Researcher: The target is a DUF306 domain-containing protein from Corynebacterium, possibly just one domain of it, and the binder is an antibody Fv.

Target: MLSLLLLLPGCGIISGGRNEALDGTWRFQDFGASAGPSSGNPGLIVTMTLDAGDVSGSTGVNSYQGTYTWKANGFFKFDELAVTERGGAPAAMVFERRFLDSIEDVRSYELVDTKLRLGDGDGGELLVFAPVP

Starting design: VH: EVQLQESGPSLVKPSQTLSLTCSVTGDSVSRRQWSWIRKFPGNKLEYMGYIYLGGITYYHPSLKSRISITRDTSKNQHYLQLSSVTTEDTATYYCANLNRGYWGEGTLVTVSA VL: DIVLTQSPATLSVTPGDSVSLSCRASQSVSNDLHWYQQKSHESPRLLIKYAKRLMSGIPSRFSGSGSGTDFTLSINSVETEDFGMYFCQQDFDTPYTFGGGTKLEIK

Backbone model:
């Protein structure tokens, strides 16, 4: 009986815990409409690995790492990410800037049709990822 | 261009329900987070609540027993209802999309006998 | 509730002066702190989003800095159209809150 009471009133959504549905490696698929005009992926392998509040991945040119916060109500926010400073081809650098700018704007997540869709918290889609087995 | 316009009575009697309409043009009321904010005499701003995708609402805890935010997607409008008003509810009421910085012109509502 | 405390309450300046307006949060809001300008008889106008991001159409003399709990809006060389109220607002955690405002007025 006490465990049911602990799940009900005044208990906010516990944030920062593990969400097993988010855990894993995701491959970038496309930008959403709110990330600006689609520039397409210039053939780069772009990844994001989520593990119990830790994030790491590749922009296709650089690697990045940091943490994220999520809430059961659909809130999702990357904390400040550390990114390596390698240069690449001009198109890859344009893609990277757009990708990292979109990351900074993420305030929501949704899991739909096995894809992870990151949004701006206001109905705007920013980034779409597909699962990597 | 997105435009928001508040409409409703400018005078409401104590104990009655304040009802306001926000008309949205240039965007869909079903696709964004739409907020109500009020500004009291003395320039104090108070966030009242929002309606979000799927009709999900949030209300400020101090207002939760008296506030309702709803929408009509066919009219592209959303609505504020605040019941049991007192003179302390006298304020300029704004509808807004805070994420994109769109605000209505605001409407002064006076609660007076 | 996250309280946003703005200081000073009033700032009297001559056009051409450079000024800084402070906003302090009672707990961290990360970079989810935004700055608004409101002139008499107008609706609030979003100037700075996410502490530092200047909105399109806002003059470059406006800038924002800070993260966590301490934030600053700076106006380099104040112009006559800049006089009015300035509010900070957080949407990091509910209830969303506004600061009490700083009035920027002509000396």
């Amino acid at each position: 009986m006490l465990s049911l009471l602990l799940l009900l009133p005044g208990c906010g959504i516990i944030s920062g815990g593990r969400n097993e549905a988010l855990d894993g490696t995701w491959r970038f698929q496309d930008f959403g409409a709110s990330a600006g005009p689609s520039s397409g992926n210039p053939g780069l392998i772009v990844t994001m690995t989520l593990d119990a509040g830790d994030v790491s991945g590749s922009t296709g040119v650089n690697s990045y790492q940091g943490t994220y916060t999520w809430k059961a109500n659909g809130f999702f926010k990357f904390d400040e990410l550390a990114v390596t400073e390698r240069g690449g081809a001009p198109a890859a650098m344009v893609f990277e800037r757009r990708f990292l700018d979109s990351i900074e704007d993420v305030r929501s997540y949704e899991l739909v049709d096995t894809k992870l869709r990151l949004g701006d918290g206001d109905g705007g889609e920013l980034l779409v990822f597909a699962p990597v087995p | 261009e997105v435009q928001l316009q508040e409409s409703g009575p400018s005078l409401v009697k104590p104990s009655q329900t304040l009802s306001l309409t926000c008309s949205v043009t240039g965007d869909s009321v079903s696709r964004r987070q739409w907020s109500w904010i009020r500004k009291f005499p003395g320039n104090k701003l108070e966030y009242m609540g929002y309606i979000y995708l799927g009709g999900i609402t949030y209300y400020h805890p101090s207002l939760k027993s008296r506030i309702s935010i709803t929408r009509d997607t066919s009219k592209n409008q959303h609505y504020l209802q605040l019941s049991s008003v007192t003179t302390e509810d006298t304020a300029t009421y704004y509808c807004a999309n805070l994420n994109r910085g769109y605000w209505g012109e605001g409407t002064l509502v006076t609660v007076s006998a | 509730d996250i309280v946003l405390t703005q200081s000073p309450a009033t700032l009297s300046v001559t056009p051409g002066d450079s000024v800084s307006l402070s906003c302090r949060a009672s707990q961290s809001v990360s970079n989810d702190l935004h700055w608004y300008q409101q002139k008499s008889h107008e609706s609030p106008r979003l100037l700075i989003k996410y502490a530092k991001r200047l909105m399109s159409g806002i003059p470059s003399r406006f800038s924002g800095s800070g993260s966590g709990t301490d934030f600053t809006l700076s106006i380099n060389s104040v112009e006559t159209e800049d006089f009015g109220m300035y509010f900070c607002q957080q949407d990091f955690d509910t209830p969303y809150t506004f600061g009490g405002g700083t009035k920027l007025e002509i000396k």

What is the site like?

Modeller: Structures and binding effects here are all computed predictions, not experimental findings. Numbering runs sequentially along each chain. The heavy chain meets an acidic stretch of the target, D120 to G123, with heavy R32, Q33, Y52, N97, N99 and R100 gathered around D122. The light chain faces target K71, K77 and R107, along with acidic E104 and D105.

Researcher: Is light Y50K, in CDR-L2, a gain-of-affinity substitution?

Modeller: No, predicted affinity falls sharply. Tyrosine lies against target R107, whereas the lysine candidate has no reliable pose. Replacing a ring with a positive charge beside arginine plausibly trades packing for repulsion.

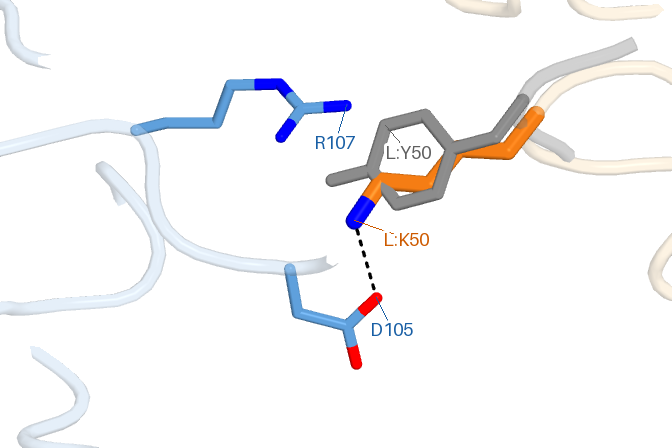
Light Y50K near target D105 and R107, with the old side chain gray, the new one orange and target residues blue. Only one of the repeated predictions is pictured each time, with dashes for its possible hydrogen bonds; the text counts only contacts that most of the models share.

Researcher: Should I expect heavy R31K, Y52V and L53G with light R53I to boost binding?

Modeller: No, expect a steep decline. Heavy position 31, in CDR-H1, only grazes the target either way. The smaller CDR-H2 residues give up packing on target D122 and G123, and light I53 cannot keep arginine's salt bridges to target E104 and D105. Heavy R32 gains a bridge to D122, but heavy R100 loses its bridge to D120. No single substitution can be blamed.

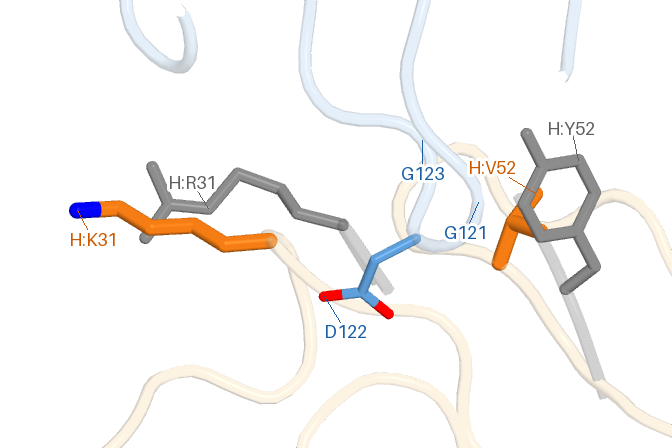
Heavy Y52V and R31K near target G121, D122 and G123.

Researcher: How does heavy N97I with light Y50H, F92L and D93T fare against the running best?

Modeller: Far worse in the predictions, with no dependable pose. Originally, heavy N97 in CDR-H3 hydrogen-bonds to target D122, light Y50 and F92 rest on target R107 and K77, and light D93 pairs with target K71. Isoleucine cannot make that hydrogen bond, nor threonine that salt bridge, but their separate costs are unknown.

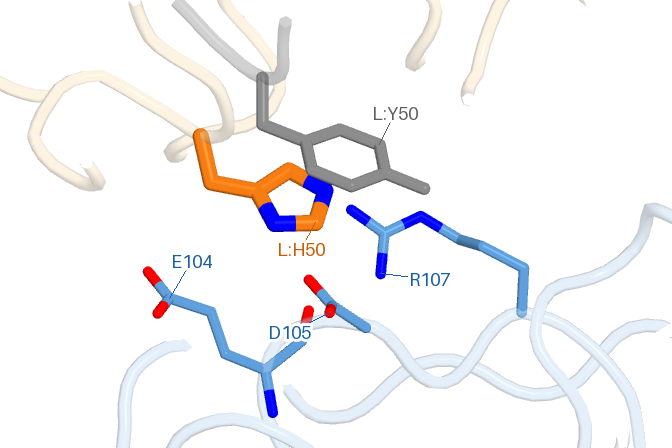
Light Y50H near target E104, D105 and R107.

Researcher: Is light F92E, in CDR-L3, a gain-of-affinity substitution?

Modeller: No, it reduces predicted affinity. Glutamate replaces ring packing on target K77 with a salt bridge. Despite some new contacts elsewhere, light D93 loses its bridge to target K71, and heavy L53 leaves target G123. I infer that an exposed charge pair does not repay the lost packing.

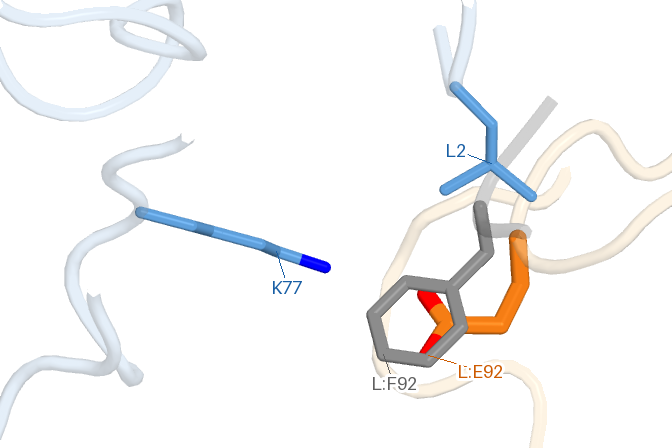
Light F92E with target L2 and K77.

Researcher: Should I expect a boost from heavy R32K, N97R and N99K with light Y50E?

Modeller: No, expect a large drop, and no trustworthy pose emerges. The original heavy residues all contact target D122, N99 also bonds to the D120 backbone, and light Y50 lies on target R107. The new charges look complementary, but charge matching evidently does not suffice for this combination.

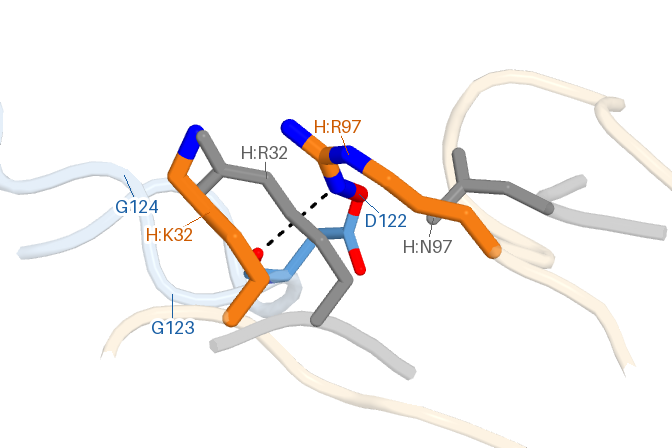
Heavy R32K and N97R near target D122, G123 and G124.

Researcher: How does heavy N99K with light Y50T, F92R and D93T fare?

Modeller: It is predicted to fare worse. Heavy K99 still touches target D122, but loses the D120 backbone bond and approaches target R107. Light R92 likewise puts positive charge near target K77. Light T50 swaps R107 packing for a hydrogen bond to target E104, and light T93 lets go of K71. Repulsion and lost contacts may both contribute.

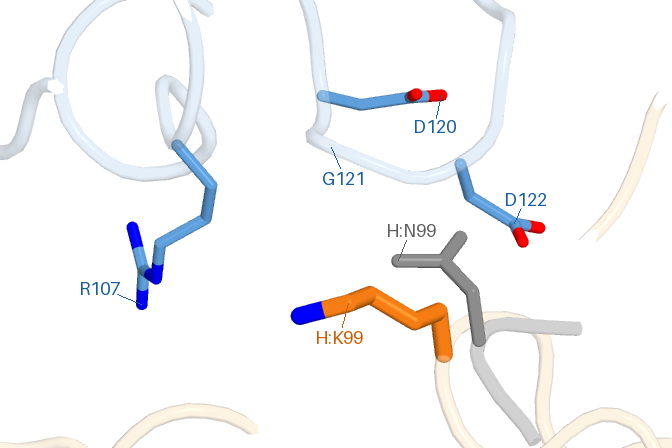
Heavy N99K with target R107, D120, G121 and D122.

Researcher: Does light Y50R gain affinity?

Modeller: No, modelled affinity falls. Arginine forms a salt bridge with target D105, but brings like charge close to R107, where tyrosine packs. The pose shifts, and light N31 and D93 lose their links to target K77 and K71. As with lysine, a positive charge seems a poor exchange for this ring.

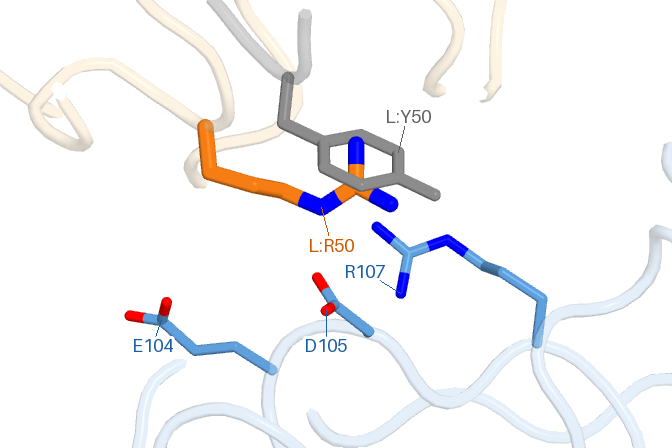
Light Y50R near target E104, D105 and R107.

Researcher: Should I expect heavy N99F, in CDR-H3, to boost binding?

Modeller: Yes, a boost is predicted, and this becomes the running best. Asparagine's hydrogen bond to the target D120 backbone goes, while phenylalanine packs against both D120 and D122. Covering that surface may be worth more than a bond that water can also supply.

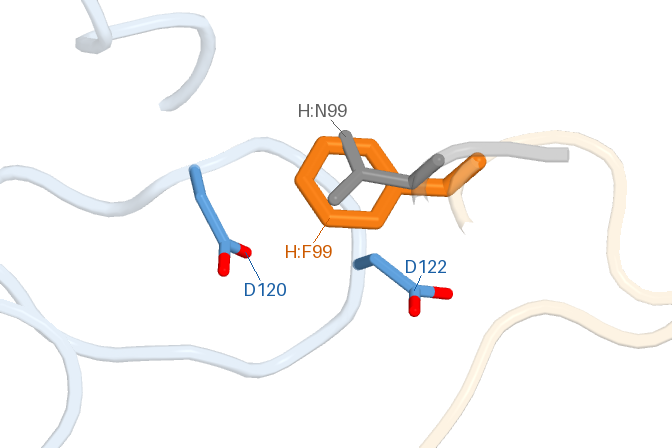
Heavy N99F with target D120 and D122.

Researcher: How does heavy Q33K, F99N and G101N with light D93Y compare with that running best?

Modeller: It fares about equally in the predictions, so none of these carries forward. Heavy position 33, in CDR-H1, keeps its backbone bond to target D122, heavy N99 regains the D120 backbone bond, and heavy position 101 stays out of contact. Light Y93 merely brushes target K71, losing the salt bridge. New bonds from heavy Y52 and R100 to the D122 backbone might offset the losses.

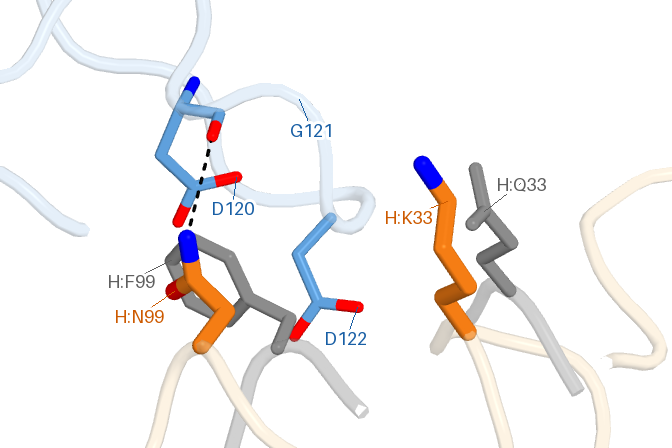
Heavy F99N and Q33K near target D120, G121 and D122.

Researcher: Is light F92Y a gain-of-affinity substitution?

Modeller: No, predicted affinity is essentially unchanged, and the running best stays. In that design, light F92 rests on target F75 and bonds to target K71 through its own backbone. Tyrosine preserves both and adds packing on K77, so either ring seems to fit.

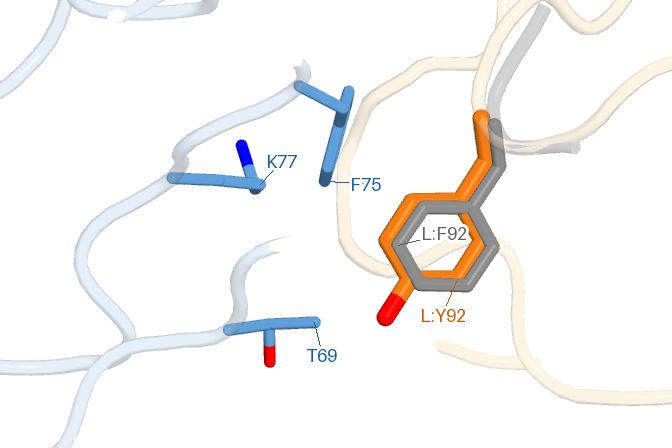
Light F92Y near target T69, F75 and K77.

Researcher: Should I expect light N31W, in CDR-L1, to boost binding?

Modeller: No, expect a decline. Asparagine hydrogen-bonds to target K77 and R107, while tryptophan lies across target F78 to L81 and E104. The pose shifts, and light F92 loses target K71 and F75. The bulky ring apparently finds new surface at the expense of the existing fit.

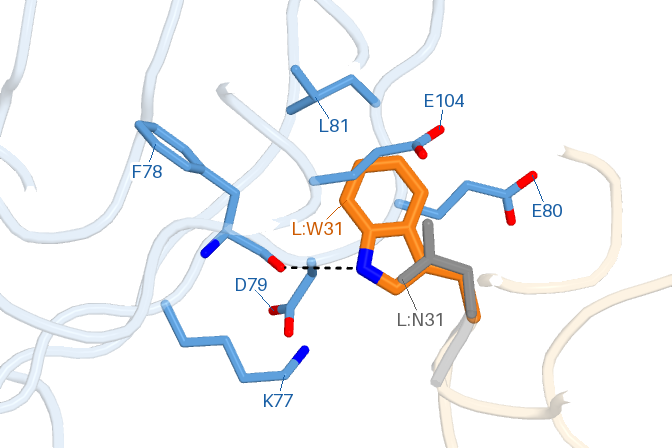
Light N31W, with the old binder laid onto the new pose, near target K77, F78, D79, E80, L81 and E104.

Researcher: How does heavy F99P fare against the running best?

Modeller: About equally, as modelled, so phenylalanine stays. Proline keeps the packing on target D122 but not on D120. That suggests covering D120 is not the whole explanation for phenylalanine's benefit, and a compact nonpolar ring can serve too.

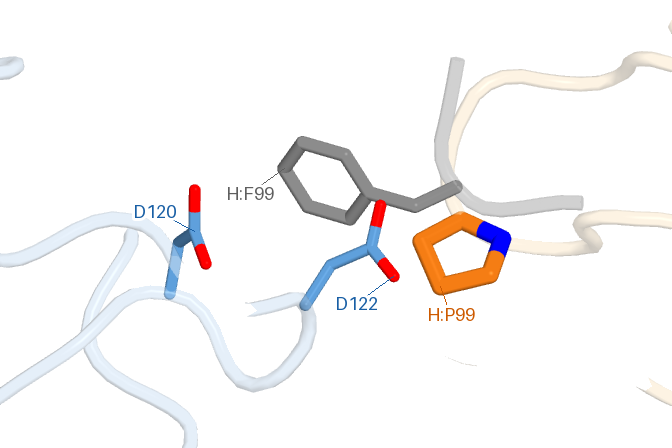
Heavy F99P with target D120 and D122.

Researcher: Do heavy Y52N and G54N with light M55E and F92Y gain affinity?

Modeller: Yes, predicted affinity improves, making this the running best. Heavy N52 gives up tyrosine's contacts with target G121 to G123. Heavy position 54 and light position 55, in the CDR2 regions, make no lasting contact before or after. Light Y92 again adds packing on target K77, though alone it is neutral. Heavy R32 gains a salt bridge to target D122 as heavy R100 loses one to D120. These contacts do not clearly explain the gain.

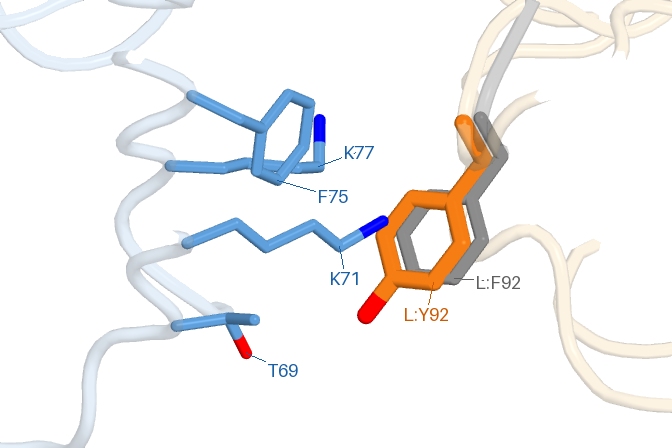
Light F92Y near target T69, K71, F75 and K77.

Researcher: Should I expect heavy F99W to boost binding?

Modeller: No, expect a large decline. Tryptophan keeps phenylalanine's packing on target D120 to D122, reaches D105 and hydrogen-bonds to D120. However, light N31 loses its bond to target R107, and light D32 stops packing there. The larger ring may disturb the light chain's fit.

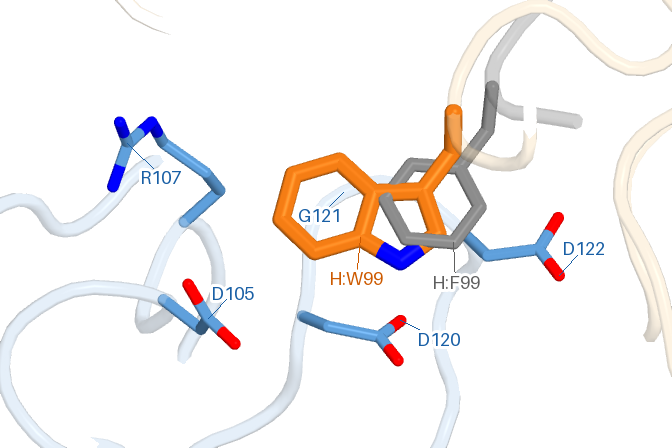
Heavy F99W with target D105, R107, D120, G121 and D122.

Researcher: Which design is best overall?

Modeller: The one carrying heavy Y52N, G54N and N99F with light M55E and F92Y. It is predicted to bind better than the start, with a confidently modelled interface.

Final design: VH: EVQLQESGPSLVKPSQTLSLTCSVTGDSVSRRQWSWIRKFPGNKLEYMGYINLNGITYYHPSLKSRISITRDTSKNQHYLQLSSVTTEDTATYYCANLFRGYWGEGTLVTVSA VL: DIVLTQSPATLSVTPGDSVSLSCRASQSVSNDLHWYQQKSHESPRLLIKYAKRLESGIPSRFSGSGSGTDFTLSINSVETEDFGMYFCQQDYDTPYTFGGGTKLEIK

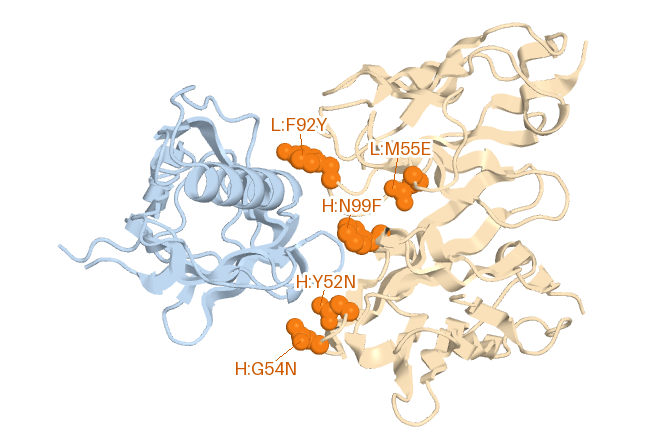
The whole final complex, with the target pale blue, the binder pale orange and side chains that differ from the start as orange spheres.

Researcher: What does this target want from a binder?

Modeller: The predictions favor surrounding target D122 with positive heavy R32 and R100, hydrogen bonds from heavy N97 and the Q33 backbone, and a moderate nonpolar ring at heavy 99, phenylalanine or proline. On the light chain, they favor tyrosine at 50 against target R107, phenylalanine or tyrosine at 92 against target F75 and K77, and small, polar N31. Light D32 pairs with target K77 and R107, light R53 with D105, and light D93 with K71, although none is varied alone. They disfavor positive charge at light 50, glutamate at light 92, and tryptophan at light 31 or heavy 99, even when these create new contacts.